Target, a GyrI-like small molecule binding domain-containing protein from Pseudomonadota: MHPVAKALWFIEVEHKAHISTIHKTVHTIWHQWLPQSGLQAADAPDFERYSADFDPVTGAGTLEIWIPVQG

Starting design, a 91-residue minibinder: MPVYIEIERERDEDGNTVIYVRRVEGDRERELMTIILDEDYREIWLMIAESVSAREHVRILELIIRRFGERRLTRVLRAILFRFRLEAASQ

Co-folded model of the target and the binder:
């Protein structure tokens, strides 16, 4: 029997404010949103994605927080 | 016993540049940060280890810029560095 490879699913949360406040978004995800969501975080690393529209001079643009969840 | 930061750059199968950062303490290694850049350097993915402080992020990013800095990579990493400097100052 071939063991079924478990794919990780990710939730993606967009941070639509200045990069300097991303810690507030991270806090809200872990202390408010995830506990209320019924999802369980997987034991795998989190990722932040800095998209092509991110402006490093102003610190503005699209930032995504990707959290692995149990599939 | 010496403690040091090991930084490696490699290319994955999809043509991405992967920068891998580990802390080495004797026989122990701890992953601190991974940065993945697509082939065109348009997107940057930052893997964050839960145990790494904002101050540690600043030090790591400074080392990466110093060792691998080219114009585009340095520009994006400086914005991320600025964010961690703000967090470190607030602690």
């Amino acid at each position: 029997m071939h063991p079924v490879a478990k794919a990780l699913w990710f939730i993606e949360v967009e941070h639509k404010a200045h990069i300097s406040t991303i810690h507030k978004t991270v806090h809200t995800i872990w202390h408010q949103w995830l506990p209320q969501s019924g999802l369980q975080a997987a034991d795998a690393p989190d990722f932040e994605r800095y998209s092509a529209d991110f402006d490093p001079v102003t610190g503005a643009g699209t930032l995504e927080i990707w959290i692995p969840v149990q599939g | 016993m010496p403690v040091y930061i090991e930084i490696e750059r490699e290319r994955d199968e999809d043509g991405n540049t992967v920068i891998y950062v580990r802390r080495v303490e004797g026989d122990r290694e701890r992953e601190l940060m991974t940065i993945i850049l697509d082939e065109d350097y348009r997107e940057i993915w930052l893997m964050i280890a839960e145990s790494v402080s904002a101050r540690e992020h600043v030090r790591i990013l400074e080392l990466i810029i110093r060792r691998f800095g080219e114009r585009r990579l340095t520009r994006v990493l400086r914005a991320i560095l600025f964010r961690f400097r703000l967090e470190a100052a607030s602690q």

The site centered on an exposed β-strand edge of the target. Binder strand 4 made backbone hydrogen bonds to target Asp46, Glu48 and Tyr50, while binder helix 2 lay across an adjoining surface that included target Ile19, Ile22, Phe54 and Pro56. All structures and binding effects were computed with a model, and none was measured.

## Step 1: I44L and L46R

With I44L and L46R in strand 4, predicted binding was essentially unchanged. Binder Ile44 and Leu46 had paired with the backbone of target Tyr50 and Glu48. Neither replacement held a steady contact and the binder docked differently, so the tie did not show that the original arrangement tolerated them. The start remained the working design.

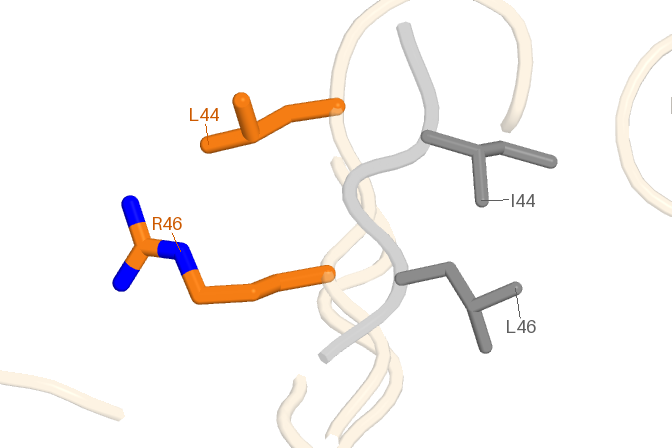
L46R and I44L, with the old binder overlaid on the new pose: old side chains gray, new ones orange, and target residues, elsewhere blue, too distant to draw. Only one of the repeated predictions is pictured each time, with dashes for its possible hydrogen bonds; the description keeps to bonds found in a majority of the models.

## Step 2: R83I

R83I, in helix 2, sharply reduced predicted binding and was dropped. Binder Arg83 had lain against target Ile19 and Ile22, salt-bridged Glu48 and hydrogen-bonded to Tyr50. The variant could not be placed reliably, perhaps because isoleucine lacks both the reach and the polar tip.

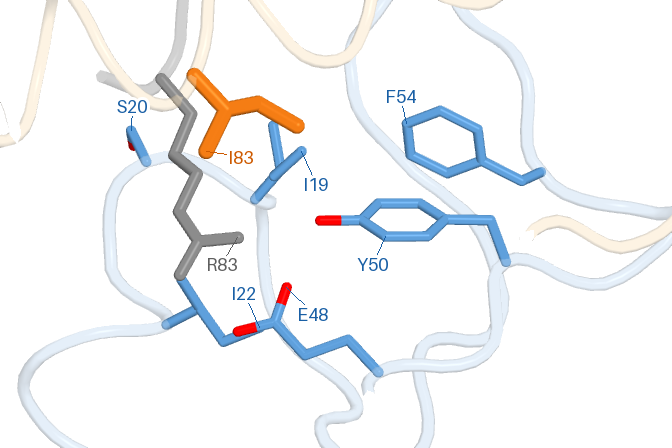
R83I overlaid on the earlier pose, near target Ile19, Ile22, Glu48 and Tyr50.

## Step 3: R83Y

The modelled interaction got weaker with R83Y, and binder Arg83 stayed. Tyrosine can pack and hydrogen-bond but offers no positive charge to target Glu48. That may explain the loss, although the binder's placement was again uncertain.

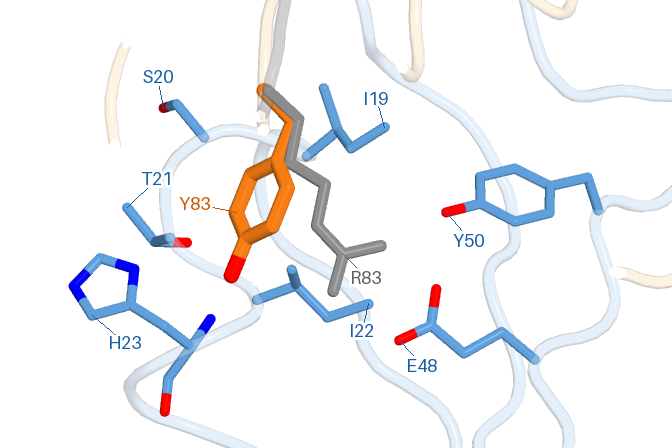
R83Y overlaid on the earlier pose, near target Ile22, His23, Glu48 and Tyr50.

## Step 4: E43K and R83E

Two charge reversals, E43K in strand 4 and R83E in helix 2, left predicted binding about level. The salt bridges to target Arg49 and Glu48 disappeared, and neither new residue found a lasting partner. The binder adopted another pose, which presumably did not depend on its Arg83. Neither edit was kept.

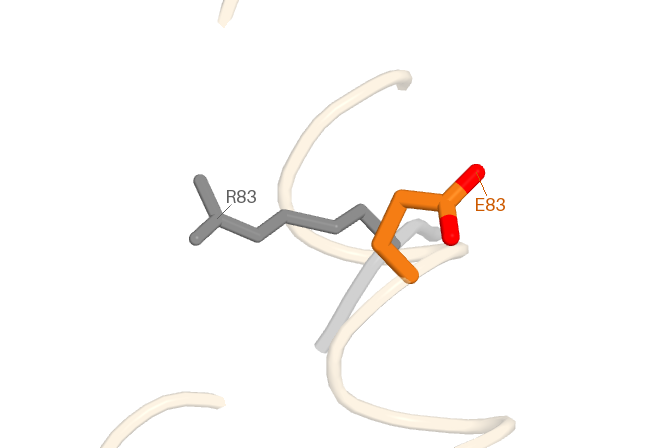
R83E, with the old binder overlaid on the new pose and no target residue in range.

## Step 5: V76W

V76W, in helix 2, made no real difference to the modelled interaction and was not kept. Binder Val76 had only grazed target Pro56, whereas tryptophan covered Tyr50, Phe54 and Pro56. Binder Leu46 meanwhile lost its packing against target Tyr50, possibly cancelling the gain.

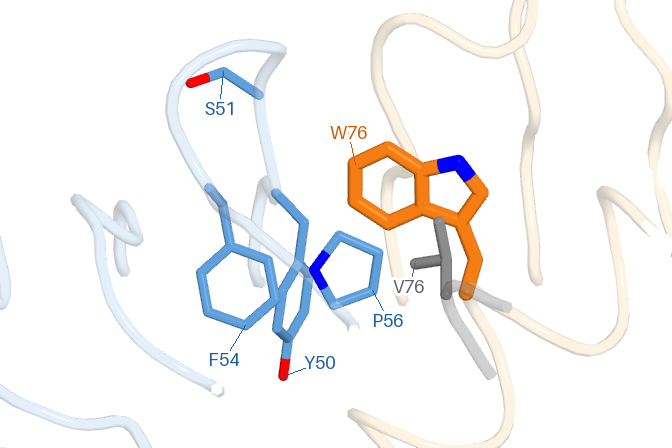
V76W beside target Tyr50, Phe54 and Pro56.

## Step 6: R75L and I80L

Predicted binding held steady after R75L and I80L in helix 2. Binder Leu80 rested on target Tyr50 much as isoleucine had, while Leu75 only brushed target Pro56, suggesting that the arginine's fuller contact there mattered little. The pair was set aside.

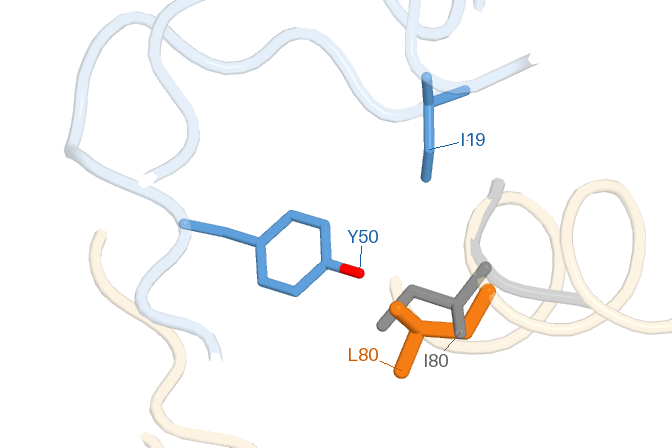
I80L beside target Ile19 and Tyr50.

## Step 7: E50R

With E50R, in the loop after strand 4, the modelled interface improved. Binder Glu50 had made no consistent contact. Arginine lay against target Trp30 and Asp46, formed a salt bridge with Asp46, and hydrogen-bonded to the backbone of Ala42 and Ala44. A long cationic side chain plausibly suited this mix of aromatic ring, carboxylate and carbonyls. Binder Ile44 and Phe82 also gained packing, and E50R entered the working design.

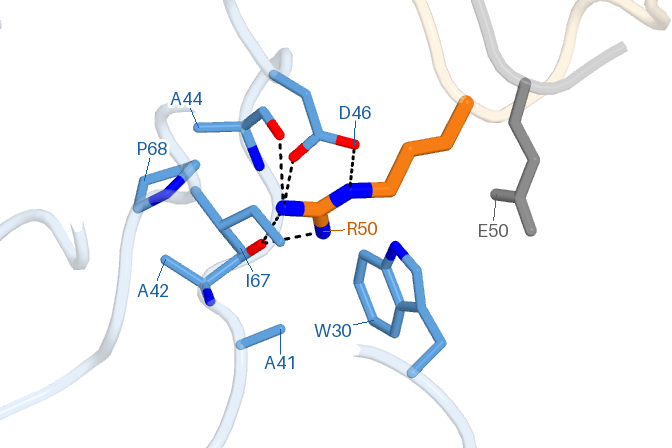
E50R among target Trp30, Ala42, Ala44 and Asp46.

## Step 8: E43K

E43K, now on its own, reduced predicted binding and was rejected. Binder Glu43 had formed a salt bridge with target Arg49, whereas lysine leaned on target Ala52. Putting a like charge beside the arginine probably accounted for the loss. Binder Trp45 also came away from target Trp66.

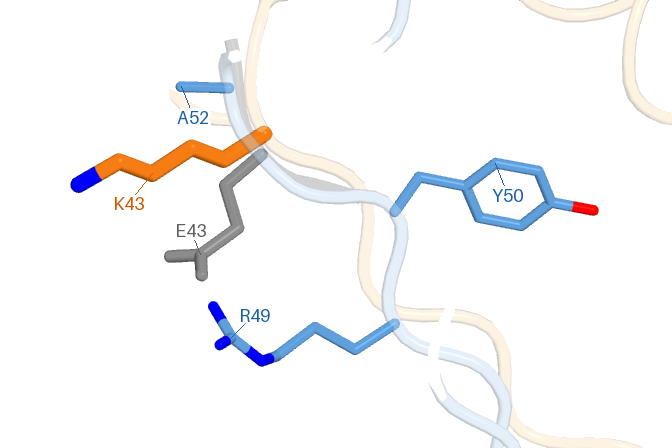
E43K beside target Arg49, Tyr50 and Ala52.

## Step 9: E31F

The strand 3 edit E31F left the modelled interaction about as strong as before. Phenylalanine reached target Pro45, where glutamate had held no contact, but binder Ile48 lost its packing on target Glu48. This apparently even trade was not carried forward.

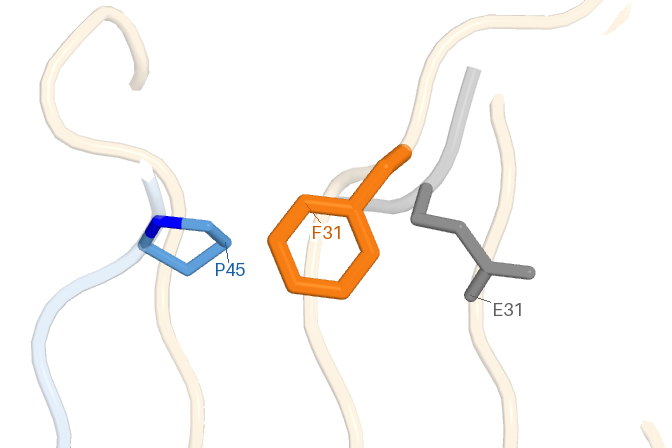
E31F beside target Pro45.

## Step 10: D40N

Predicted binding was unchanged by D40N. Neither aspartate nor asparagine engaged the target from this binder loop, so the charge probably mattered little. The working design kept Asp40.

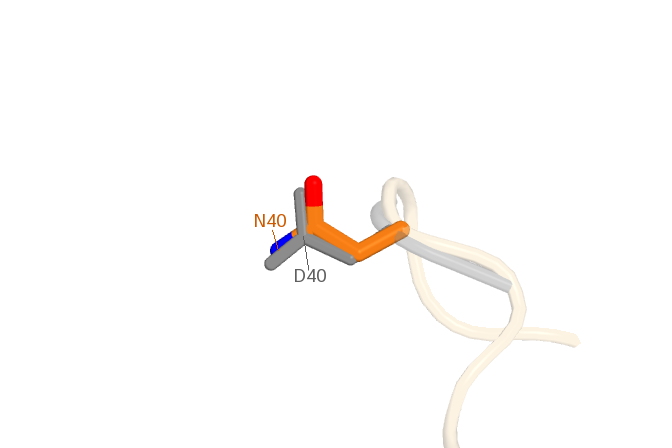
D40N, with no target residue near enough to draw.

## Step 11: W45I

W45I, in strand 4, made the modelled interface deteriorate severely and was discarded. Binder Trp45 had spanned target Phe47, Arg49 and Trp66. The smaller, branched isoleucine probably could not replace that broad ring, and the model found no dependable docking for it.

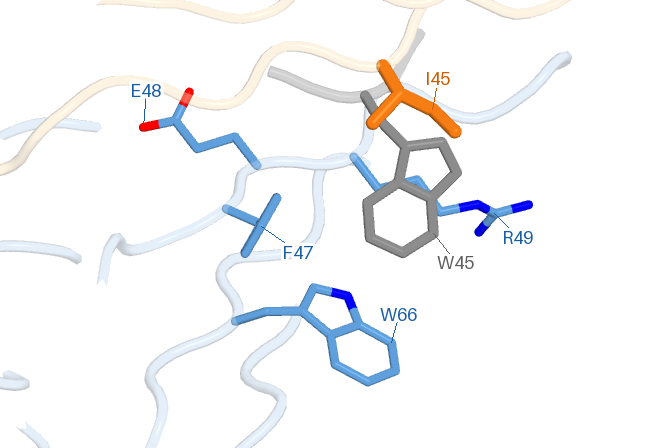
W45I overlaid on the earlier pose, near target Phe47, Arg49 and Trp66.

## Step 12: I44F

After I44F in strand 4, predicted binding stayed about the same. Phenylalanine preserved the backbone bond and packing with target Tyr50 and also reached Phe54. Binder Ile80 lost contact with that tyrosine, among other shifts, so the ring seemed mainly to redistribute packing. The edit was not retained.

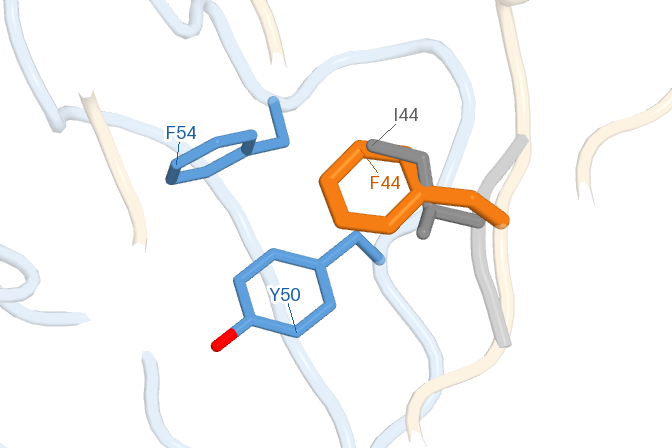
I44F beside target Tyr50 and Phe54.

## Step 13: R42M and M47H

Together, R42M and M47H in strand 4 made the modelled interaction stronger, and both joined the working design. Binder Met42 reproduced arginine's backbone bond and packing with target Ala52. Binder His47 kept methionine's contacts with target Pro45 and Phe47 and added a hydrogen bond to the Asp46 backbone, while binder Ile48 lost its own bond there. Binder Ile36 also reached target Phe47. The histidine's bond may have helped, but neither edit was tested alone.

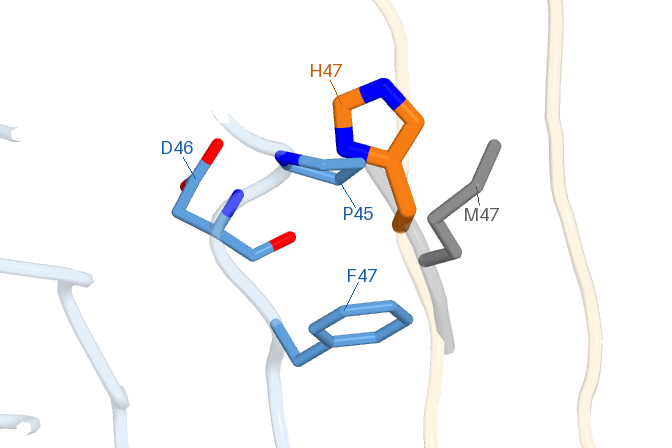
M47H beside target Pro45, Asp46 and Phe47.

## Step 14: A79R

Predicted binding fell steeply with A79R in helix 2, so alanine stayed. Binder Ala79 had fitted against target Phe54 and Pro56, and arginine kept only Phe54. Nearby contacts rearranged, with binder Arg83 leaving target Ile22. The spot was probably too tight for a long, charged side chain.

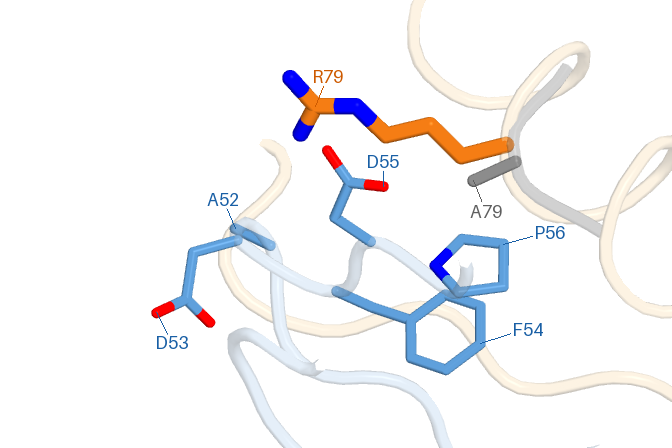
A79R beside the target loop from Ala52 to Pro56.

## Step 15: D12W and W45N

D12W in strand 1, combined with W45N in strand 4, left the modelled interaction far weaker, and both were dropped. Binder Trp12 gained a contact with target Met1, but binder Asn45 only skimmed target Phe47, Glu48 and Arg49, losing tryptophan's contacts with His2, Val4 and Trp66. The pose also shifted. Step 11 made W45N the likelier cause, though the edits were not separated.

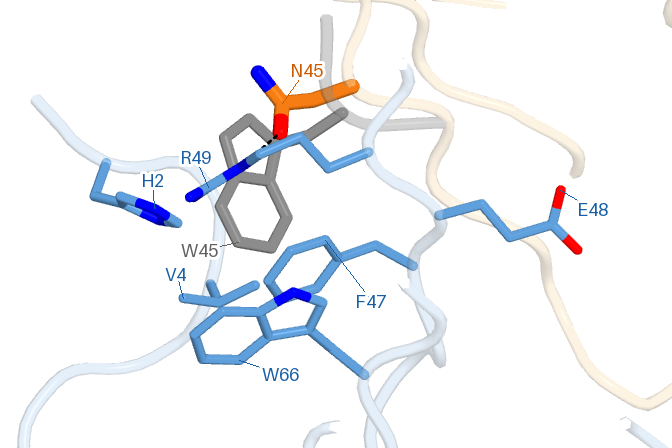
W45N among target His2, Val4, Phe47, Arg49 and Trp66.

## Step 16: E13W

The loop edit E13W improved predicted binding and was added to the working design. Neither glutamate nor tryptophan touched the target consistently. Elsewhere, binder Val76 settled onto target Pro56, but the contacts did not clearly explain the gain.

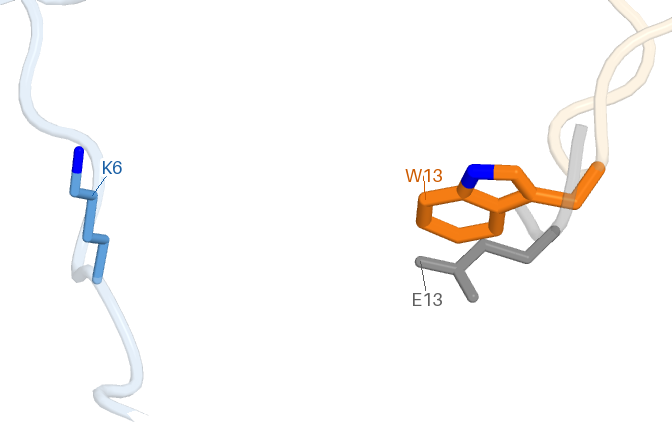
E13W with target Lys6.

## Step 17: I48A

The modelled interface deteriorated with I48A in strand 4, and the edit was rejected. Binder Ile48 had only light contact with target Glu48, and alanine had none that persisted. Contacts shifted elsewhere, with binder Arg75 and Val76 leaving target Pro56 and Phe54, respectively. Isoleucine may therefore have supported the interface indirectly.

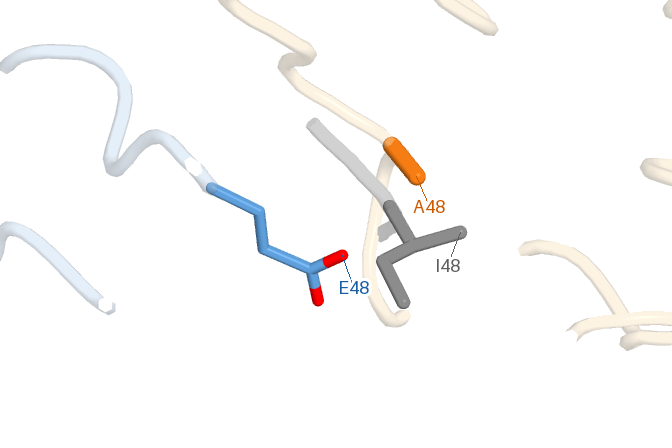
I48A beside target Glu48.

## The final design

The best design carried E13W, R42M, M47H and E50R: MPVYIEIERERDWDGNTVIYVRRVEGDRERELMTIILDEDYMEIWLHIARSVSAREHVRILELIIRRFGERRLTRVLRAILFRFRLEAASQ

Its predicted binding was greatly improved over the start, and its interface was modelled with confidence.

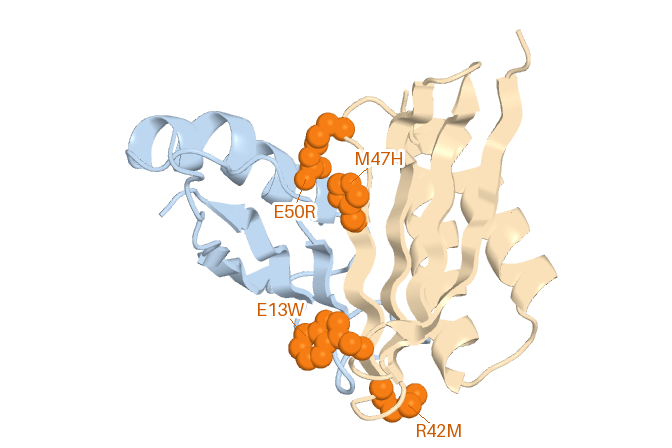
The final complex, with the target pale blue, the binder pale orange and side chains that differ from the start as orange spheres.

## What the target wanted

The predictions favored a binder strand paired with the target's strand edge through binder positions 44 and 46. Along it, they favored a broad aromatic at 45 over target Phe47, Arg49 and Trp66, an acid at 43 facing target Arg49, and isoleucine over alanine at 48. Binder Met42 and His47 were favored as a pair, and Trp13 for unclear reasons.

Arginine suited binder position 50, beside target Trp30 and Asp46, and in this pose position 83, beside target Glu48 and Tyr50. Binder position 79 did better with a small side chain against target Phe54 and Pro56.

Within this pose, the predictions argued against shrinking binder Trp45, replacing Arg83, reversing the charge at 43 or crowding position 79. Extra aromatic bulk at binder positions 31, 44 or 76 made new contacts without improving predicted binding.